The target is a competence protein from Flavobacterium, possibly a single domain of it: MRVEATPNGKAICPGCTQQVVAKCGSKRIHHWAHQSNKNCDKWWEAETEWHRNWKKEFPLNWQEIIMRDEITGELHIADVRTDNNIIIEFQHSHIDTKEQASRESFYTNLIWVVDGTRLKNDFKRFQKGKYYFSSLMPQVFRTSFSYEIFPSNWIYRPVAVIFDFGRIETPKKSRHTKLYCLFPQRLNNEFIVAEISREAFIVSITKGNWLQRFENFINKIKAIEIAEREAFAALELIASRNNR

The starting binder is a nanobody: QVQLVESGGGLVQAGGSLRLSCAVSGRTISDFAMGWFRQAPGKEREFVAGISYGDDTTYVADSAKGRFTISRDNAKNSVYLQMDSLKPEDTALYYCAAAFAKFDFDSRRAEDYDYWGQGTQVTVSS

Predicted starting complex, target first:
């Protein structure tokens, strides 16, 4: 079914659901995107399925929430807004850093869920990059080399960025239920990454205890950082005494 | 639908041994951290042993150290609790539990586990 394009209006994407305005998840009329034959076909299928599969994990009344920026007048469609005002954005397509910053500034409690397979080699880089992980505690890793592991536009965000690699064809489904959460908190200039299950994330968001657990974890990382700095200072003092 | 079914409980004399089994269905056990808890009459449920997600690190409660061993068999989709040198105070209903991977998981906290079995009774006579 085809409808006339309207600026800033809703339109039916021929390959998407009616929940979508332009680009199957943006405010733009999808009609101009479909003038590009090749990208339209691939972009439609992948984005619709991945976004839909994520959104359906949450109650319908949390999905596709229209919010107005009182300063700019812009309308934004939050993919998921929970009862306790967590915003979850499921990002498949490219997003530039200005748009990232705009959403991060507008949404108070934003979590990014990113398709970690957006580019052909993203998963391969991640698999190779796991070599740079050092264990900090069970399922939690530290690394200085996140730019060798994750796409560079995602590693310096001031909010949690959760990478989903579940679209990759590889041996057996258990790996497809794992997510990798890149935390905004550093540990002595190292990045902190946790391997979490898809189900644990969904349950924690649905139960409403994600923010409390997240804050408690950030405080634990800060405590470890203090302990490490104190240990390093003690070693430097000993070394200084020995150089006399 | 994930289900956990314990077996291998029963009556045993003090100093004896039992092996508890927990069969998991609906998911592969490699997706979980696994734990054993127990509850004696009139007491709170307490941690016995756990095996972590990913690296198979094991944890054992102080009351069971040196006597109990947790293990898993991915091919049989099962986790086991080998209990040796049993004492009357080990008498309890033993529960198997499973947890999805979490960044703040504590194997000793019952509230961190997502699925529970119905339990199998262990009774140790003096």
């Amino acid at each position: 079914m085809r409808v006339e394009a309207t600026p800033n209006g809703k339109a039916i994407c021929p390959g998407c659901t009616q929940q979508v305005v332009a680009k199957c998840g943006s405010k733009r009329i999808h009609h101009w995107a479909h003038q590009s034959n090749k990208n339209c076909d691939k972009w439609w299928e992948a984005e619709t399925e991945w976004h839909r599969n994520w959104k359906k994990e949450f109650p319908l009344n949390w999905q596709e929430i229209i919010m107005r920026d009182e300063i700019t007048g812009e309308l934004h469609i939050a993919d998921v807004r929970t009862d306790n005002n967590i915003i979850i954005e499921f990002q498949h397509s490219h997003i530039d850093t200005k748009e990232q910053a705009s959403r991060e500034s507008f949404y108070t409690n934003l979590i990014w869920v990113v398709d970690g397979t957006r580019l052909k080699n993203d998963f391969k880089r991640f698999q190779k990059g796991k070599y740079y992980f050092s264990s900090l505690m069970p399922q939690v890793f530290r690394t200085s080399f996140s730019y060798e592991i994750f796409p560079s536009n995602w590693i310096y965000r001031p909010v949690a960025v959760i990478f989903d690699f579940g679209r990759i064809e590889t041996p057996k489904k258990s790996r497809h239920t794992k997510l990798y959460c890149l935390f905004p908190q550093r540990l002595n200039n190292e990045f902190i990454v946790a391997e979490i299950s898809r189900e644990a994330f969904i349950v924690s968001i649905t139960k409403g205890n994600w923010l409390q657990r997240f804050e408690n974890f950030i405080n634990k990382i800060k405590a470890i950082e203090i302990a490490e700095r104190e240990a390093f200072a003690a070693l430097e003092l000993i070394a200084s005494r020995n150089n006399r | 639908q994930v289900q956990l079914v314990e077996s291998g409980g029963g009556l045993v004399q003090a100093g004896g041994s039992l092996r508890l089994s927990c069969a998991v269905s609906g998911r592969t056990i490699s997706d979980f951290a696994m734990g054993w808890f127990r509850q004696a009459p009139g007491k709170e449920r307490e941690f016995v042993a756990g095996i972590s997600y990913g690296d198979d690190t094991t944890y054992v409660a102080d009351s069971a150290k040196g006597r109990f061993t947790i293990s898993r068999d991915n091919a049989k989709n099962s986790v086991y609790l080998q209990m040796d040198s049993l004492k009357p105070e080990d008498t309890a209903l033993y529960y198997c539990a499973a947890a999805f991977a979490k960044f703040d998981f504590d194997s000793r906290r019952a509230e961190d586990y997502d699925y529970w079995g119905q339990g199998t009774q262990v009774t140790v006579s003096s």

All structures and binding outcomes described here are computed, not measured. Numbering runs sequentially along each chain, without an antibody scheme, and all residues cited above 126 are the target's.

The nanobody sits mainly on its CDR3 loop. Phe103 lies among the target's Phe183, Ile196, Trp210, Arg213, Phe214 and Phe217, and Asp104 forms a salt bridge with Arg213. Ala101 makes a backbone hydrogen bond with Ser197, flanked by Phe100 and Lys102. In CDR1, Arg27 and Asp31 pair with the target's Glu199 and Lys178, while Tyr53 in CDR2 hydrogen-bonds to Glu195. Each mutant is compared with the reference, the best design so far.

What do Phe100→Ala and Lys102→Gly do in CDR3? Phe100 rests on the target's Ser197 and Glu199, and Lys102 on Ala200. The mutant ranks far lower. The pose shifts: Ala100 meets Ala200 and Val203, Gly102 has no lasting contact, and the bonds to Lys178 and Glu195 disappear. Removing two large side chains probably leaves the loop poorly seated.

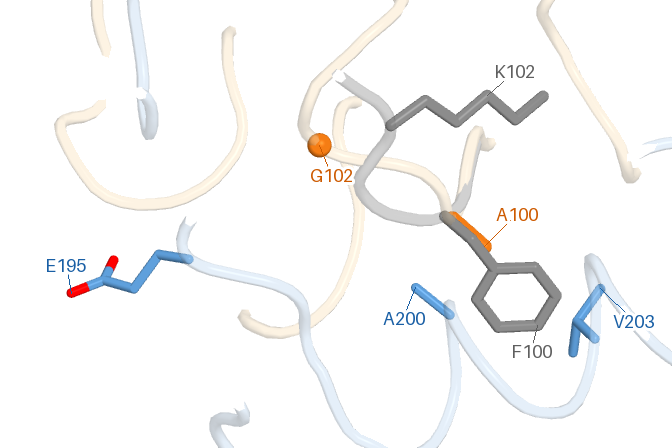
Phe100→Ala and Lys102→Gly near Glu195, Ala200 and Val203, with the old binder laid onto the new pose; old side chains are gray, new ones orange and target residues blue. In every panel, a dashed line is a polar contact in that particular model; the discussion ignores those that don't recur across predictions.

How does the binder respond to Arg27→Phe with Lys102→Arg? Arg27 pairs with the target's Glu199, and Lys102 touches Ala200. Predicted binding is much weaker. Phe27 only grazes His176, and Arg102 lies near the equally positive Arg213. The lost salt bridge, charge repulsion or both could be responsible.

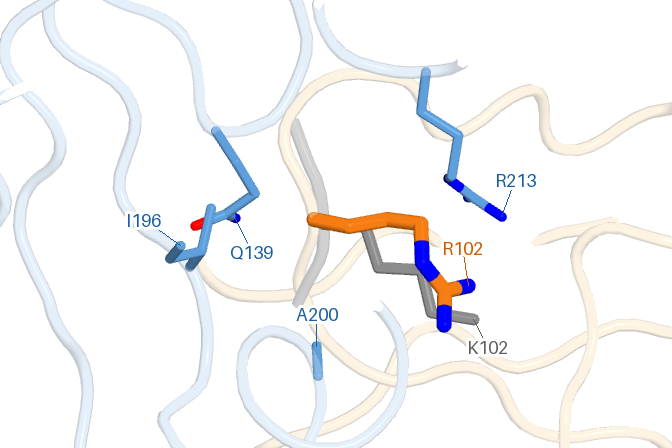
Lys102→Arg with the target's Gln139, Ile196, Ala200 and Arg213.

What about Arg27→Asn and Asp104→Pro? The old residues make salt bridges with the target's Glu199 and Arg213, respectively. This pair ranks far lower, and no reliable pose emerges. Neither replacement is charged, and proline restricts the backbone, so the loop shape may suffer along with both charge pairs.

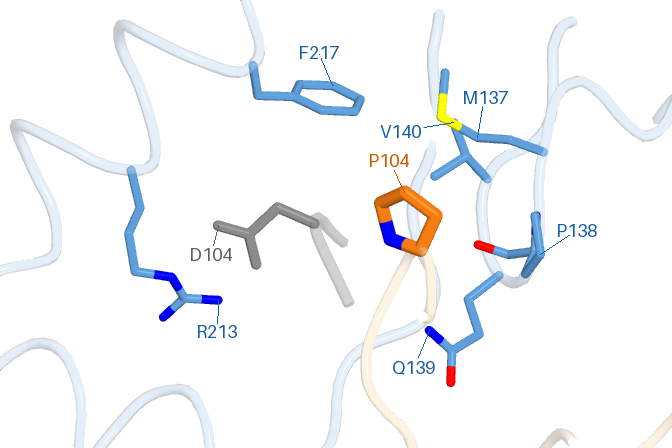
Asp104→Pro laid onto the earlier pose, near Gln139, Arg213 and Phe217.

How do Tyr53→Ile and Phe100→Leu fare? Tyr53 lies against the target's Gln139, Lys178 and Glu195, and Phe100 against Ser197 and Glu199. The mutant ranks higher and becomes the reference, carrying both mutations forward. Ile53 keeps only Gln139, while Leu100 adds Ala200 to the old contacts. Ala101 now reaches Gln139, and the binder's Tyr115 hydrogen-bonds to Glu199, though Asp31 loses its salt bridge. Smaller aliphatic side chains may let the loops settle better, but neither mutation can be credited alone.

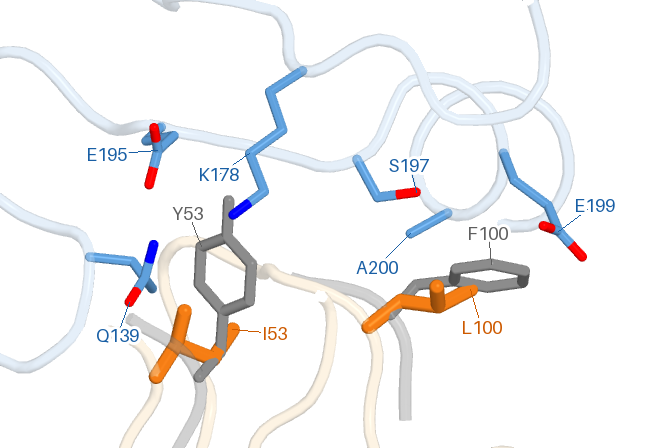
Tyr53→Ile and Phe100→Leu with Gln139, Lys178, Glu195, Ser197, Glu199 and Ala200.

What follows from Arg27→Trp and Leu100→Tyr? Arg27 now touches the target's His176 as well as pairing with Glu199, and Leu100 covers Ser197, Glu199 and Ala200. Predicted binding weakens sharply. Trp27 keeps only His176, Tyr100 and Lys102 both lose Ala200, and the Tyr115 hydrogen bond goes. Aromatic bulk seems a poor substitute for polar partners around Glu199.

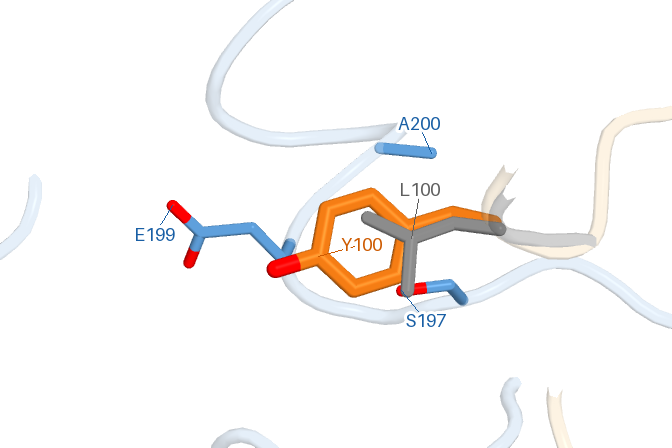
Leu100→Tyr with the target's Ser197, Glu199 and Ala200.

What happens with Arg27→Thr and Tyr115→Lys? Both old residues bond to the target's Glu199, one by charge and the other, from CDR3, by a hydrogen bond. The mutant ranks lower. Thr27 just brushes His176, Lys115 finds no stable partner, and Lys102 leaves Ala200. A positive charge at 115 apparently cannot replace the two lost bonds.

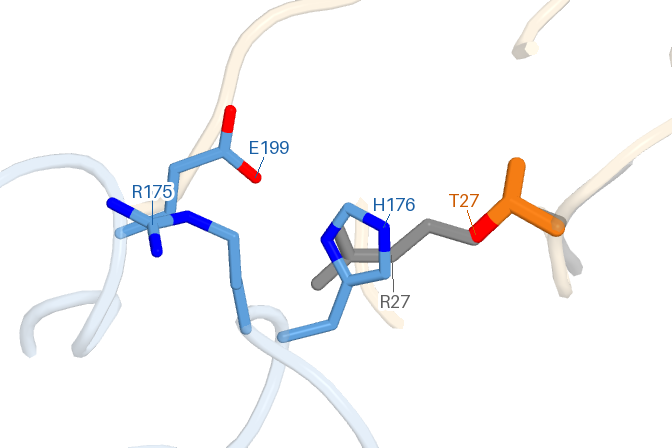
Arg27→Thr with the target's Arg175, His176 and Glu199.

And Asp31→Thr together with Tyr115→His? Asp31 has only fleeting contact with the target's His176 and Lys178, while Tyr115 bonds to Glu199. Predicted binding is weaker. Neither new residue holds a contact. The shorter histidine probably cannot reach as the tyrosine hydroxyl does, although Thr31 may share the cost.

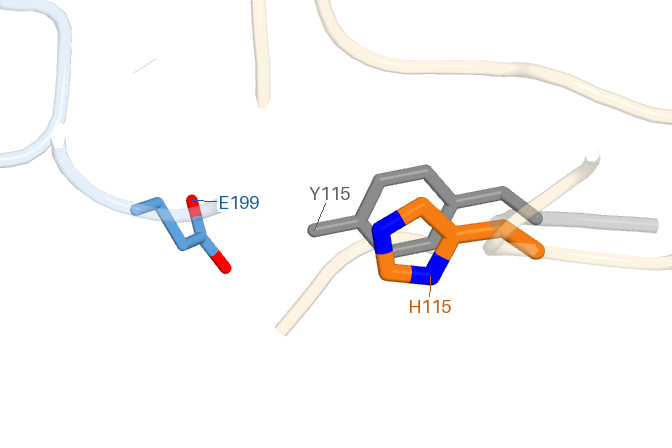
Tyr115→His with the target's Glu199.

Where does Leu100→Tyr land when paired with Tyr115→Asn? Leu100 spans the target's Ser197, Glu199 and Ala200, and Tyr115 supplies its hydrogen bond to Glu199. The mutant ranks below the reference. Tyr100 and Lys102 again lose Ala200, and Asn115 makes no consistent contact. The recurrence suggests that a ring at 100 fits this surface less well than leucine.

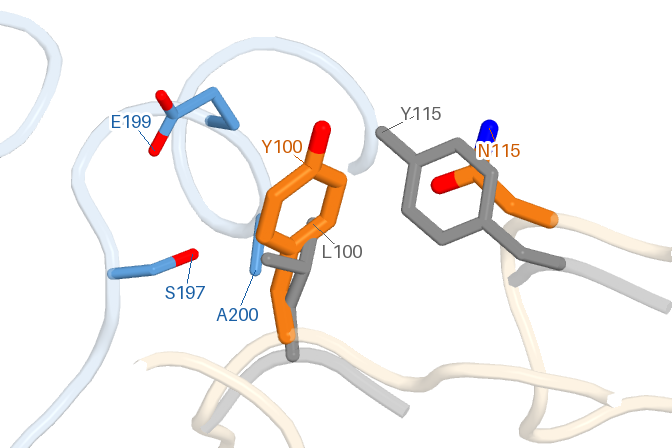
Leu100→Tyr and Tyr115→Asn with Ser197, Glu199 and Ala200.

What comes of Ala101→Glu with Tyr115→His? Ala101 touches the target's Gln139 and Ile196 and pairs its backbone with Ser197, while Tyr115 bonds to Glu199. The mutant ranks far lower. Glu101 keeps those contacts and gains a salt bridge with Lys178, but sits close to the negative Glu195. His115 scarcely reaches Glu199. The fall exceeds that of the earlier His115 mutant, suggesting that a charge at 101 costs more than its salt bridge returns.

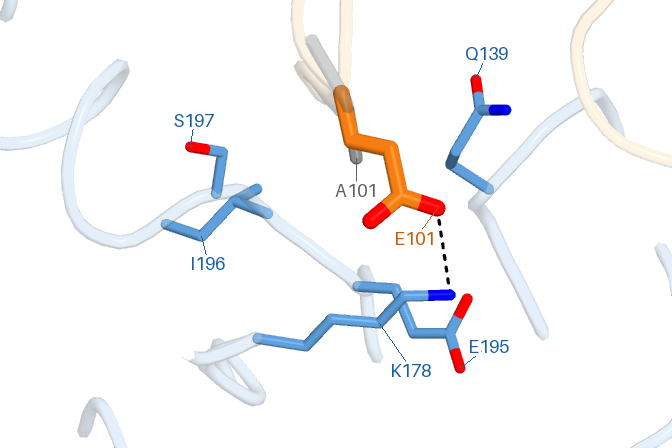
Ala101→Glu with Gln139, Lys178, Glu195, Ile196 and Ser197.

What is the effect of Ile53→Val and Phe103→Met? Ile53 touches the target's Gln139, and Phe103 occupies the largely aromatic pocket around Trp210. Predicted binding is stronger, so this mutant becomes the reference with both mutations. Val53 keeps Gln139. Met103 retains the pocket contacts except Ile196 and adds a backbone hydrogen bond to Arg213. The binder's Ser52 and Asp55 now meet Pro138. Meanwhile Leu100 and Lys102 leave Ala200, Lys102 nears Arg213, and Asp104 loses its salt bridge to that arginine. Flexible methionine may adapt better to the pocket, though valine could contribute too.

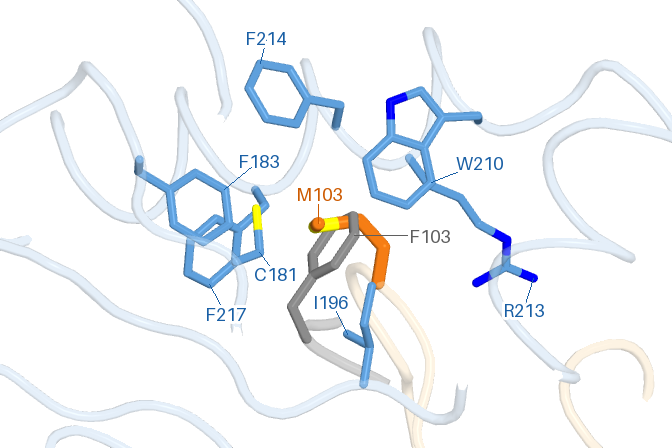
Phe103→Met among Phe183, Ile196, Trp210, Arg213, Phe214 and Phe217.

How do Leu100→Pro and Phe105→Tyr compare? Leu100 now rests on the target's Glu199, and Phe105 skims Gln139, Arg213 and Lys220. The pair ranks far lower and yields no dependable pose. Proline may distort the backbone beside Ala101, which pairs with Ser197, but the added hydroxyl at 105 cannot be excluded as a cause.

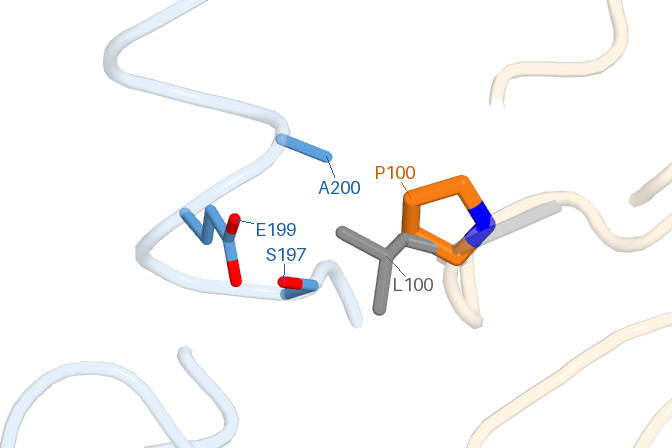
Leu100→Pro laid onto the earlier pose, near Ser197, Glu199 and Ala200.

What if Leu100→Phe is combined with Asp106→Asn? Leu100 contacts the target's Glu199, whereas Asp106 has no regular partner on the target. Predicted binding is far weaker, and the pose is uncertain. Phenylalanine is accommodated in the starting design, so the ring alone is an incomplete explanation. It may suit the altered interface less well, or Asp106 may help shape CDR3.

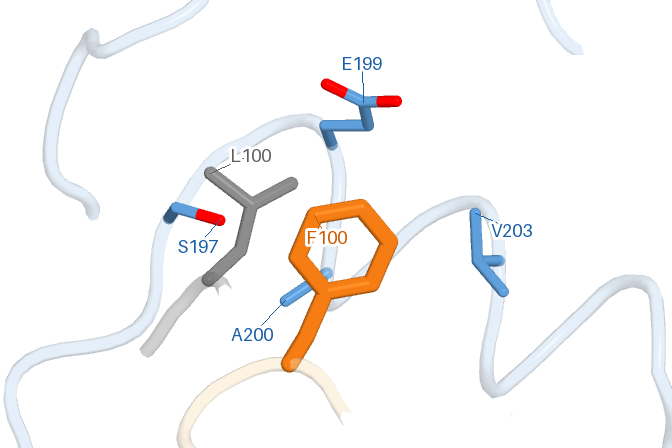
Leu100→Phe with Ser197, Glu199, Ala200 and Val203.

What do Asp55→Gln and Lys102→Ser bring? Asp55 lies on the target's Pro138, and Lys102 sits near the like charge of Arg213. The mutant ranks much lower. Ser102 hydrogen-bonds to Arg213, but Met103 loses its backbone bond and the binder's Asp112 its salt bridge to that same residue. Gln55 lets go of Pro138. These losses seem to outweigh both the relieved repulsion and the contacts that Leu100 and Tyr115 regain.

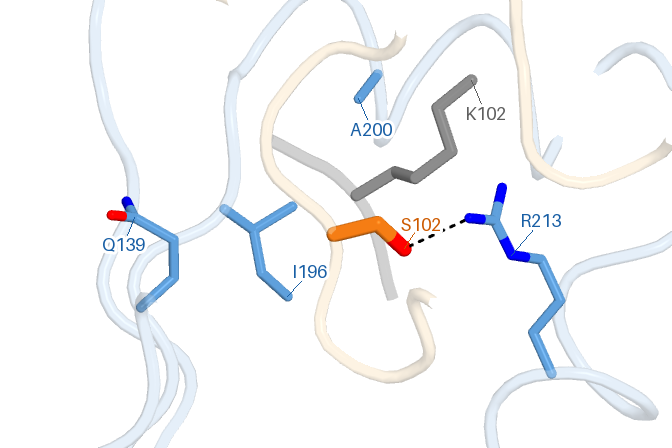
Lys102→Ser with Gln139, Ile196, Ala200 and Arg213.

How does the design take Asp31→Trp and Thr57→Ile? Asp31 makes no sustained contact, and Thr57 in CDR2 lightly touches the target's Pro138. Predicted binding is much weaker. Trp31 reaches Thr177, Ile57 takes over the Pro138 contact from Asp55, and Asp104 gains a hydrogen bond to Asn216. The contacts do not explain so large a fall.

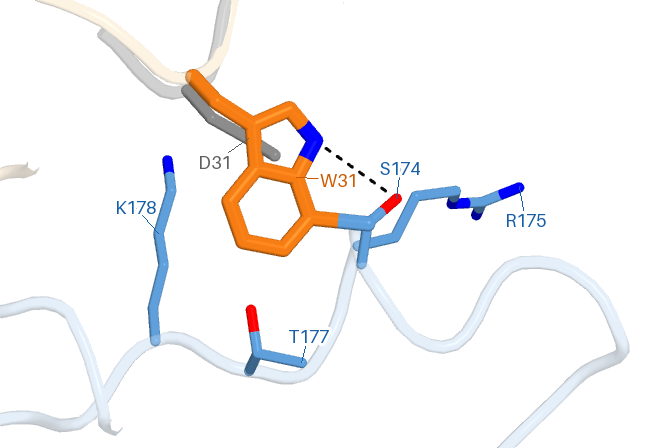
Asp31→Trp with Ser174, Arg175, Thr177 and Lys178.

What about Arg27→Lys with Ser52→Thr? Arg27 touches the target's His176 and pairs with Glu199, and Ser52 rests on Pro138. This mutant ranks lower. Both replacements keep those contacts, and Asp104 adds hydrogen bonds to Arg213 and Asn216, so no lost contact accounts for it. Arginine's broader charged group may pair better, or threonine's extra methyl may fit less comfortably.

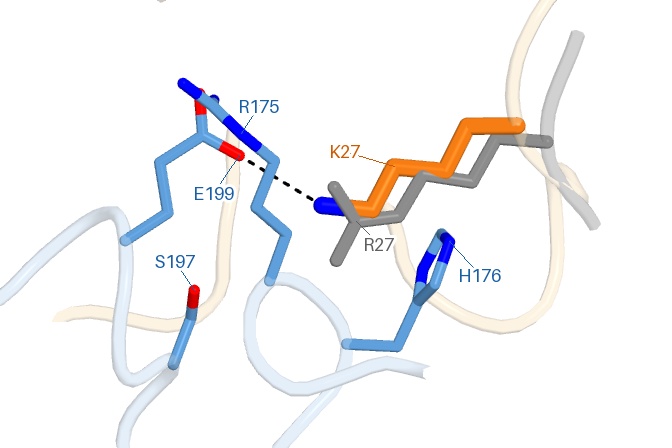
Arg27→Lys with Arg175, His176, Ser197 and Glu199.

The best design carries Tyr53→Val, Phe100→Leu and Phe103→Met. It ranks far higher than the start, and its interface is predicted with confidence: QVQLVESGGGLVQAGGSLRLSCAVSGRTISDFAMGWFRQAPGKEREFVAGISVGDDTTYVADSAKGRFTISRDNAKNSVYLQMDSLKPEDTALYYCAAALAKMDFDSRRAEDYDYWGQGTQVTVSS

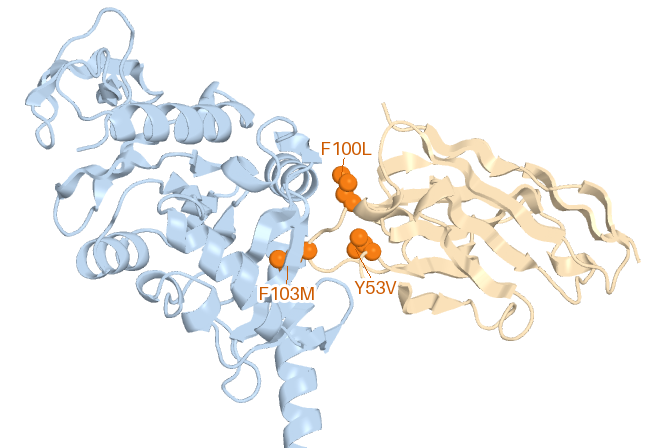
The final complex, with the target pale blue, the binder pale orange and side chains that differ from the start as orange spheres.

What does this target want from a binder? The predictions favor a flexible hydrophobic side chain, methionine, at binder position 103, in the pocket formed by the target's Phe183, Trp210, Arg213, Phe214 and Phe217. They favor leucine at 100, a small uncharged residue at 101 with its backbone paired to Ser197, and valine at 53 against Gln139, with Ser52 and Asp55 on Pro138. Charge pairs surround this core: the binder's Arg27 with Glu199, Asp104 with Lys220, and Asp112 with Arg213.

The predictions disfavor rings or alanine at 100, proline at 100 or 104, glutamate at 101 and extra bulk at 31 and 57. Every mutant replacing Arg27, Lys102 or Tyr115 ranks lower, even though Lys102 ends up near a like charge and Tyr115's hydrogen bond is absent from the final interface. Since all mutations come in pairs, these preferences are inferences, firmest where several mutants agree.